A tyrosine on one of the target's helices, with a leucine and a lysine nearby, marks the site explored here. The target is a DUF1090 domain-containing protein from Pseudomonas, possibly just one domain of it, and the binder is a 71-residue minibinder. All structures and binding effects here come from computation, not measurement.

Target sequence: MGGYANAQQGDTCEEQRAAIMNKIEHASAEGNTHKQSGLETALSYVNRYCSDRVSDKHEDRISRAESEVELRSNQLDAAIETDSPVLIKKYHAKLELALRKLEIAHGSTGQ

Starting binder: SLSEALRAAREIFEEALEQVDDDIARRVRGISPDGDPEEILEVVKGNPEAERIARGYIRILERLEREEEED

Computed backbone of the complex, before any changes:
């Protein structure tokens, strides 16, 4: 499937989608409905073409979220040990955000 | 992982020092993370808040070393 988004072998599905979505935005701004319609069709093919790779990309998002939680946990622990109130507040917030990202990544699997 | 914990401890230590004294933070950045903690203690000597921060960092290093030995 090579449609309008005939990406190079090394491009990820996310990169392919982003490229097409950017072109859709420009076509919409120009009022070019034929180009916009063609690009939206190309986007649907890219999404379907990449469907059998979704599980691998999903696993990558979970793994990255888990790594971020570990990083933020270590940073918060260090802030506590140095008794740095400003850094404790900063990295507590970052850990909370990392935990929400992990929850979202797992929720994608639940769909 | 041990290497991530060590990196995080060093980064936070340096960030905390920046909030206290830029000159001390710059001098500490020049000391190898693998180096002797005594070099850090010499740089922070005479600044009570920097000394407190350095002691916290050293406690983390000692804890991580103990955890590695118990594996």
């Amino acid at each position: 499937m090579g449609g309008y988004a005939n990406a190079q072998q090394g491009d990820t599905c996310e990169e392919q989608r982003a490229a097409i979505m950017n072109k859709i935005e420009h076509a919409s701004a120009e009022g070019n409905t034929h180009k916009q319609s063609g690009l939206e069709t190309a986007l649907s093919y890219v999404n379907r073409y990449c469907s059998d790779r979704v599980s691998d990309k999903h696993e990558d998002r979970i793994s990255r979220a888990e790594s971020e939680v570990e990083l933020r946990s270590n940073q918060l622990d260090a802030a506590i040990e140095t008794d740095s109130p400003v850094l404790i507040k900063k990295y507590h917030a970052k850990l909370e955000l990392a935990l929400r990202k992990l929850e979202i990544a797992h929720g994608s699997t639940g769909q | 992982s041990l290497s991530e914990a060590l990196r995080a401890a060093r980064e936070i230590f340096e960030e905390a020092l920046e909030q206290v004294d830029d000159d001390i933070a710059r001098r500490v950045r020049g000391i190898s993370p693998d180096g002797d903690p005594e070099e850090i203690l010499e740089v922070v000597k005479g600044n009570p808040e920097a000394e407190r921060i350095a002691r916290g960092y050293i406690r983390i290093l000692e804890r991580l070393e103990r955890e590695e030995e118990e594996d």

The binder faces the target with its first and fourth helices. Every replacement is made in the binder, and each step is compared with the reference, the best design up to that point.

## Step 1: positions 30, 60 and 68

What does Gly30→Ala/Ile60→His/Glu68→Ala do to binding strength? Ile60, on helix 4, rests against the target's Ala78 and Glu81; the other two make no lasting contact.

Prediction: Binding strength increases, and this variant becomes the reference. His60 also reaches the target's Asp77, although the binder's Arg59 loses its bonds to Glu81. A polar ring may suit this acidic patch and the alanines may steady their helices, but their contributions cannot be separated.

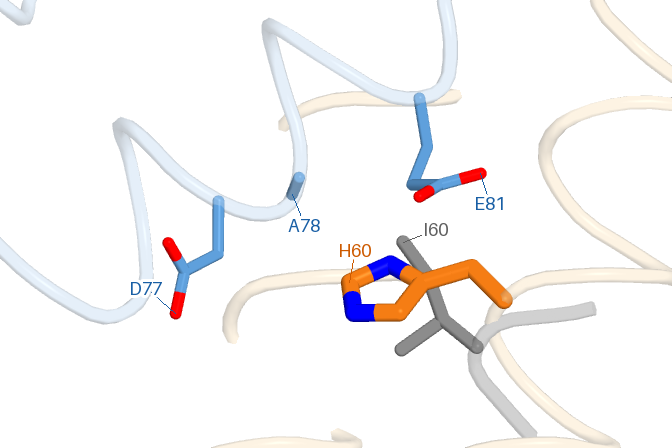
Ile60→His beside Asp77, Ala78 and Glu81, with the old side chain gray, the new one orange and target residues blue. In every panel, a dashed line is a polar contact in that particular model; the text counts only contacts that most of the models share.

## Step 2: positions 15, 52 and 56

Does the Glu15→Tyr/Arg52→Ser/Gly56→Lys variant hold the target more tightly? Glu15, on helix 1, lies against the target's Leu87, forms a salt bridge with Lys90 and hydrogen-bonds to Tyr91. On helix 4, Arg52 engages the target's Thr82 and Asp83, while Gly56 grazes Glu81.

Prediction: Seemingly not; its grip loosens greatly. No reliable bound arrangement emerges. Lost charge pairing or crowding by lysine could be responsible.

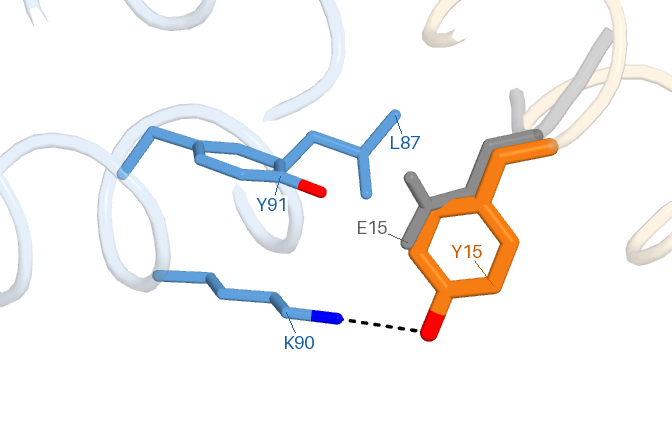
Glu15→Tyr with the target's Leu87, Lys90 and Tyr91.

## Step 3: position 56

Is Gly56→Ala an upgrade? This glycine only skims the target's Glu81.

Prediction: Yes, an upgrade, and the new reference. Ala56 lightly brushes the target's Glu81 and Thr82, and the binder's Glu11 gains a hydrogen bond to Gln75. Alanine favors a helix more than glycine does, so it may firm up helix 4 while adding little bulk.

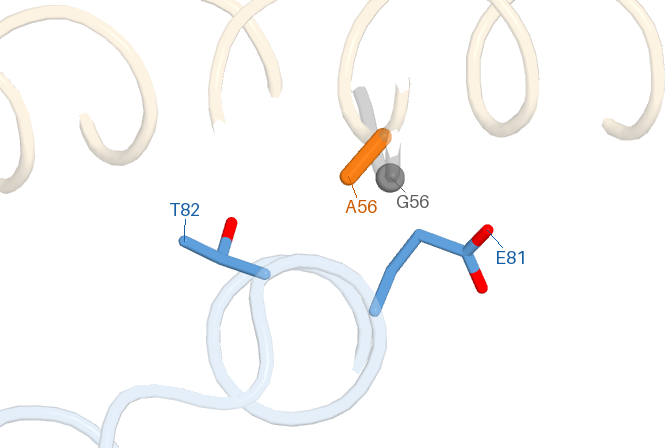
Gly56→Ala near the target's Glu81 and Thr82.

## Step 4: position 11

Does Glu11→Ser weaken the interaction? Glu11, on helix 1, supplies that hydrogen bond to the target's Gln75.

Prediction: No, the interaction is essentially unaffected, and the reference stays. The shorter serine makes no lasting contact, which suggests the bond is dispensable.

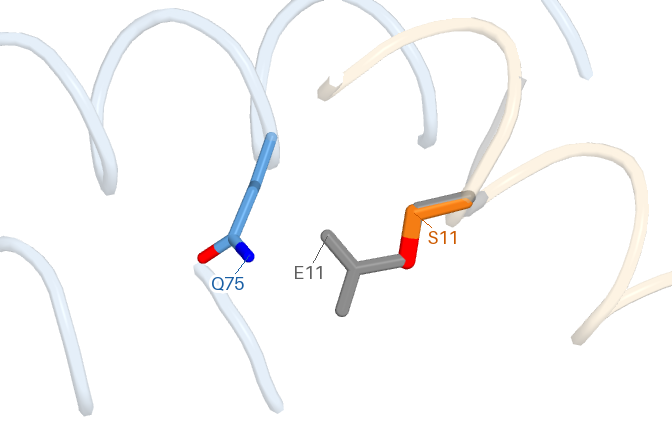
Glu11→Ser beside the target's Gln75.

## Step 5: positions 4, 15 and 60

Is it true that Glu4→Tyr/Glu15→Arg/His60→Arg would leave binding unaffected? Glu4, early in helix 1, sits near the like-charged Glu70 of the target. Glu15 pairs with the target's Lys90, and His60 leans on Ala78 and Glu81.

Prediction: No, binding would drop, so the variant is set aside. Tyr4 meets the target's Ser67, Glu70 and Leu71, and Arg60 forms a salt bridge with Glu81. Arg15 still hydrogen-bonds to Tyr91 but puts positive charge beside Lys90, a repulsion that may outweigh the added contacts.

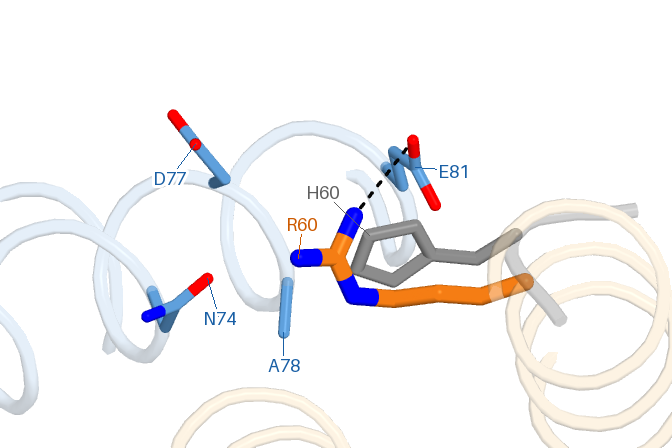
His60→Arg with the target's Asn74, Asp77, Ala78 and Glu81.

## Step 6: position 47

How does Asn47→Asp affect binding strength? Asn47 lies in a binder loop without steady target contact.

Prediction: Binding strength is about the same, and the reference holds. Aspartate also stays clear of the target, so its charge probably has little to act on.

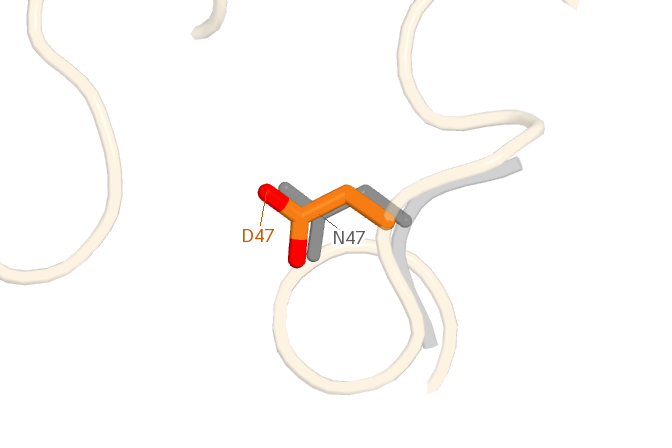
Asn47→Asp, with no target residue close enough to draw.

## Step 7: positions 4, 8 and 15

Does the Glu4→Phe/Ala8→Glu/Glu15→Asp variant grip the target more firmly? Along helix 1, Glu4 neighbors the target's Glu70, Ala8 nestles against Asn74 and Gln75, and Glu15 bonds to Lys90 and Tyr91.

Prediction: Seemingly not; its grip is far looser, and the variant is dropped. Its placement on the target is too uncertain to describe contacts. Glutamate may be too large for position 8, or aspartate too short for position 15.

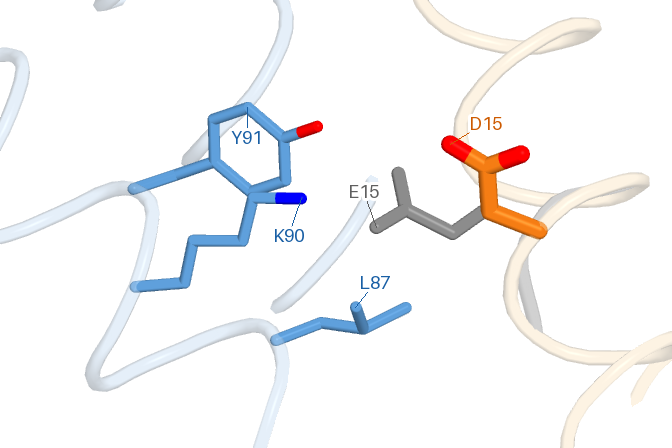
Glu15→Asp, laid onto the earlier design's pose, with the target's Leu87, Lys90 and Tyr91.

## Step 8: positions 16, 19 and 56

Is Ala16→Val/Gln19→Glu/Ala56→Leu an upgrade? On helix 1, Ala16 grazes the target's Thr82 and Leu87, and Gln19 rests on Leu87. Ala56 brushes the target's Glu81 and Thr82.

Prediction: No, a large downgrade. Val16 and Leu56 both press on the target's Thr82, while Glu19 only skims Ser84, Val86 and Leu87. The binder's Arg52 trades its hydrogen bond to the Thr82 backbone for a salt bridge with Asp83, and Glu11 lets go of Gln75. Extra bulk around Thr82 may shift the binder, though the new charge could also contribute.

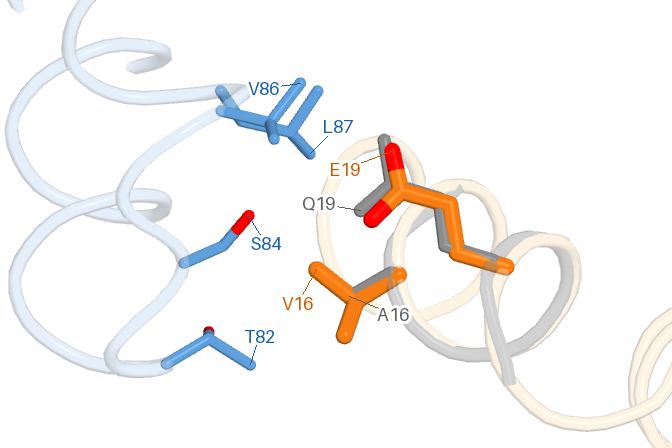
Ala16→Val and Gln19→Glu with the target's Thr82, Ser84, Val86 and Leu87.

## Step 9: position 11

Does Glu11→Arg weaken the interaction? In the reference, Glu11 still hydrogen-bonds to the target's Gln75.

Prediction: Yes, it weakens the interaction, and the reference stays. Arg11 finds no steady partner. Serine loses the same bond without penalty, so the contacts do not explain this decline.

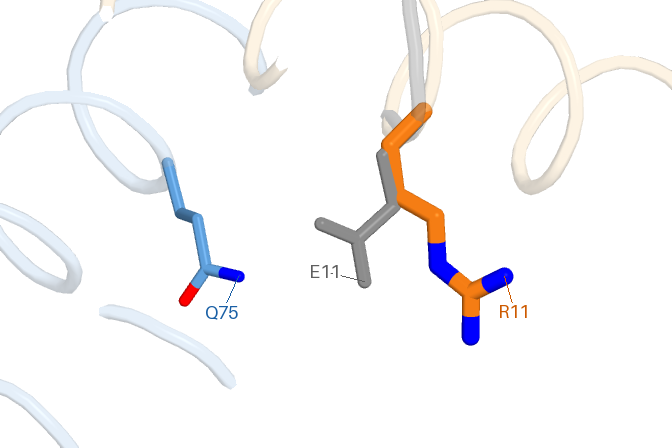
Glu11→Arg beside the target's Gln75.

## Step 10: position 63

Would Arg63→Gln leave binding unaffected? Arg63, on helix 4, forms a salt bridge with the target's Glu81.

Prediction: Yes, essentially unaffected, and arginine is retained. Gln63 makes only glancing contact with Glu81. The bridge probably adds little, as is common when water competes for both charges.

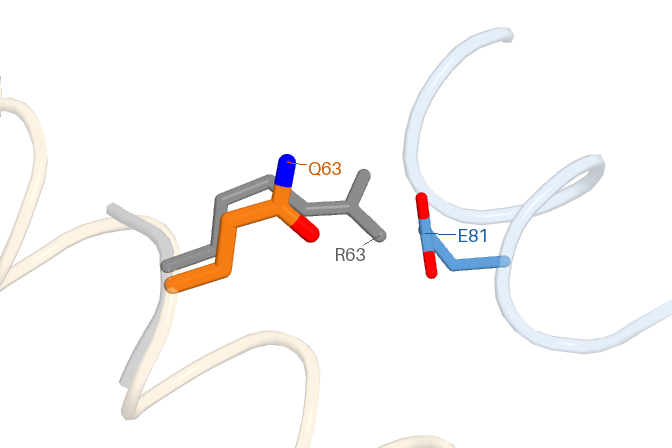
Arg63→Gln beside the target's Glu81.

## Step 11: positions 4, 5 and 65

What is the impact of Glu4→Ala/Ala5→Lys/Glu65→Lys on binding strength? Glu4 lies close to the target's Glu70, Ala5 grazes Asn74, and Glu65, on helix 4, has no steady partner.

Prediction: Binding strength increases, making this the reference. Ala4 and Lys5 merely brush the target's Asn74, and Lys65 makes no lasting contact. The set removes a like-charge encounter and makes the binder less negative, which plausibly suits this acidic face; no single replacement can be credited.

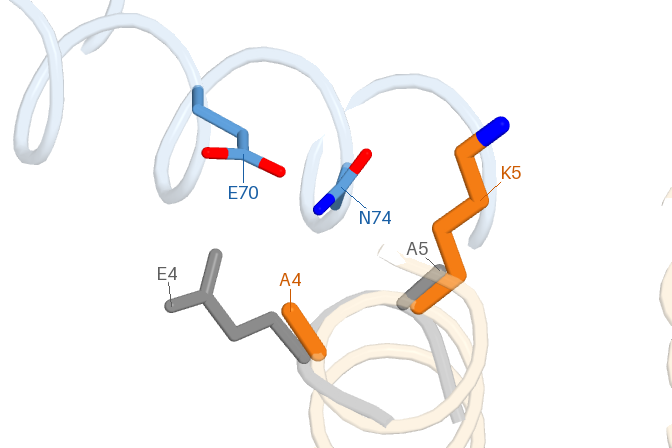
Glu4→Ala and Ala5→Lys with the target's Glu70 and Asn74.

## Step 12: position 11

Does the Glu11→Ile variant hold on more tightly? The glutamate's partner remains the target's Gln75.

Prediction: Seemingly not; its grip loosens, so glutamate stays. Ile11 makes no steady contact, just like serine and arginine. Perhaps a large side chain is unwelcome here unless it bonds to the target, but the contacts leave this unsettled.

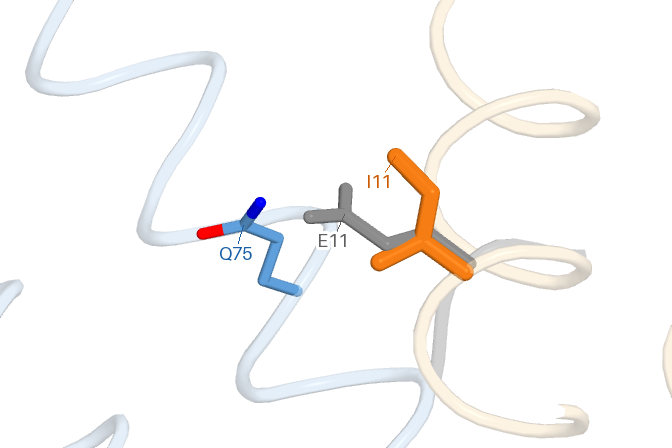
Glu11→Ile beside the target's Gln75.

## Step 13: position 19

Is Gln19→Met an upgrade? Gln19 lies against the target's Leu87.

Prediction: No, more of a sidegrade, and it is not kept. Met19 touches the target's Val86 as well as Leu87. Methionine suits these nonpolar neighbors, but glutamine's carbon chain may already do much the same job.

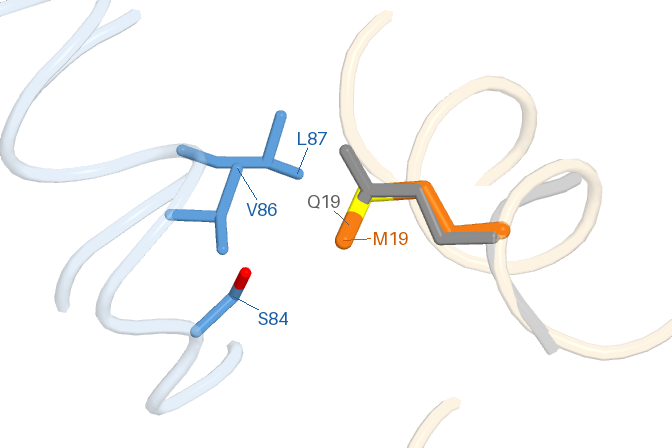
Gln19→Met with the target's Ser84, Val86 and Leu87.

## Step 14: position 8

Does Ala8→Leu weaken the interaction? Ala8 fits against the target's Asn74 and Gln75.

Prediction: Yes, it weakens the interaction greatly, and alanine stays. Leu8 additionally reaches the target's Leu71, and the binder's Arg52 gains a salt bridge with Asp83. However, the binder's Ser1, Glu11 and Gln19 lose their holds on Glu70, Gln75 and Leu87, respectively. Losses spread so widely suggest that leucine wedges helix 1 out of position.

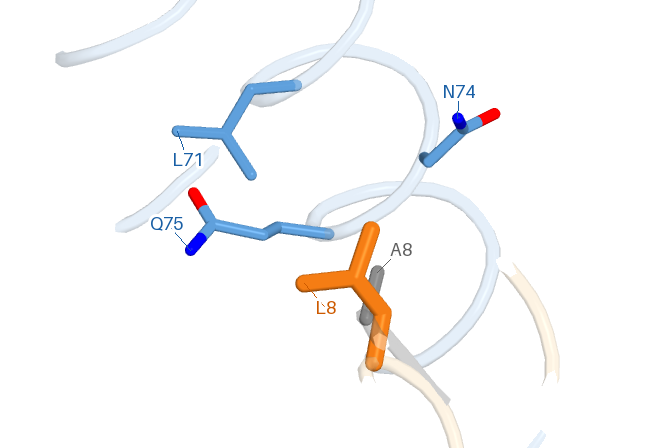
Ala8→Leu with the target's Leu71, Asn74 and Gln75.

## Step 15: positions 5, 12 and 19

Is it true that Lys5→Phe/Ile12→Gln/Gln19→Glu would leave binding unaffected? Lys5 grazes the target's Asn74, and Gln19 rests on Leu87. Ile12, midway along helix 1, sits among the target's Gln75, Ala78, Ala79 and Tyr91.

Prediction: No, binding would drop sharply, so the reference stands. No dependable complex emerges. A polar amide in Ile12's largely nonpolar niche is a likely cause, although Glu19 also appears in the much weaker variant of step 8.

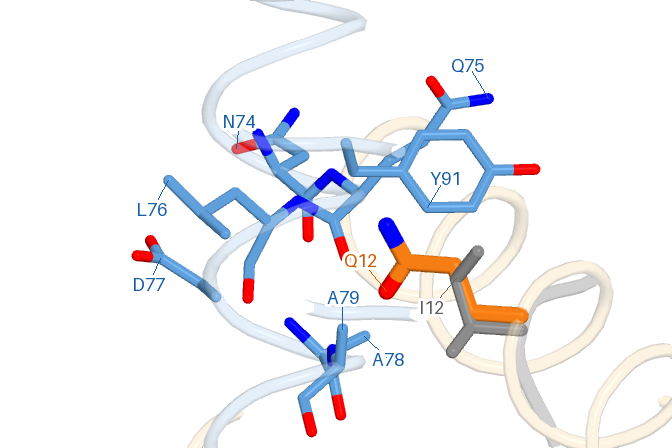
Ile12→Gln, laid onto the earlier design's pose, with target residues including Gln75, Ala78, Ala79 and Tyr91.

## Step 16: position 53

How does Ile53→Leu change binding strength? Ile53, on helix 4, leans on the target's Thr82.

Prediction: Binding strength is about the same, and isoleucine remains. Leu53 keeps that contact, and the binder's Ala16 settles against Thr82 too. Either nonpolar shape seems to serve.

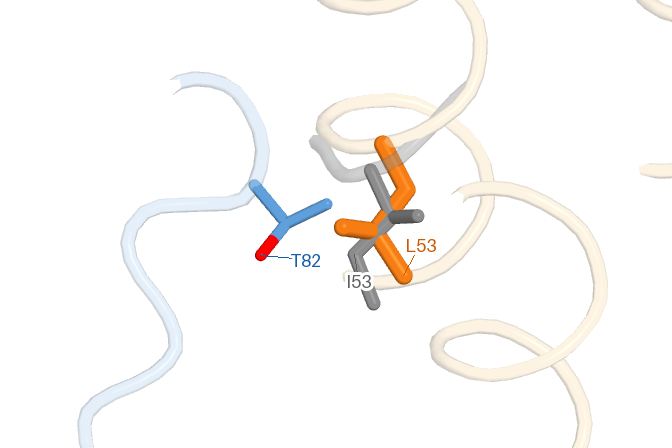
Ile53→Leu beside the target's Thr82.

## The resulting design

The best design is the reference from step 11, carrying Glu4→Ala/Ala5→Lys/Gly30→Ala/Gly56→Ala/Ile60→His/Glu65→Lys/Glu68→Ala. It is predicted to bind far better than the start, with a confidently modelled interface.

Final binder: SLSAKLRAAREIFEEALEQVDDDIARRVRAISPDGDPEEILEVVKGNPEAERIARAYIRHLERLKREAEED

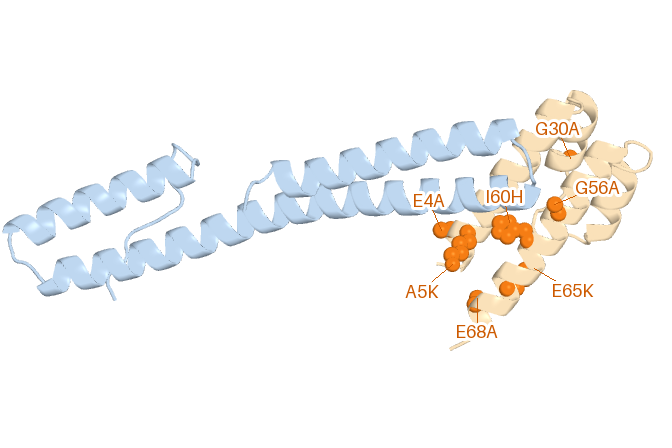
The final complex, target pale blue and binder pale orange, with side chains that differ from the start as orange spheres.

## What this target wants

On binder helix 1, the predictions favor a small Ala8 against the target's Asn74 and Gln75, a nonpolar Ile12 beside Ala78, Ala79 and Tyr91, and a Glu15 that reaches Lys90 and Tyr91. The evidence for positions 12 and 15 comes from combined replacements. Position 19 accepts glutamine or methionine against the target's Leu87, and position 11 accepts glutamate or serine.

On helix 4, they favor Arg52 at the backbone of the target's Thr82, isoleucine or leucine at 53, and alanine at 56. His60 near the target's Glu81 and a less negative binder, including near Glu70, each belong to a favored combination. Arg63's salt bridge appears optional.

The predictions argue against bulk at position 8 and against arginine or isoleucine at 11. More tentatively, they discourage crowding the target's Thr82, placing positive charge beside its Lys90, and giving the binder a polar residue at 12 or glutamate at 19.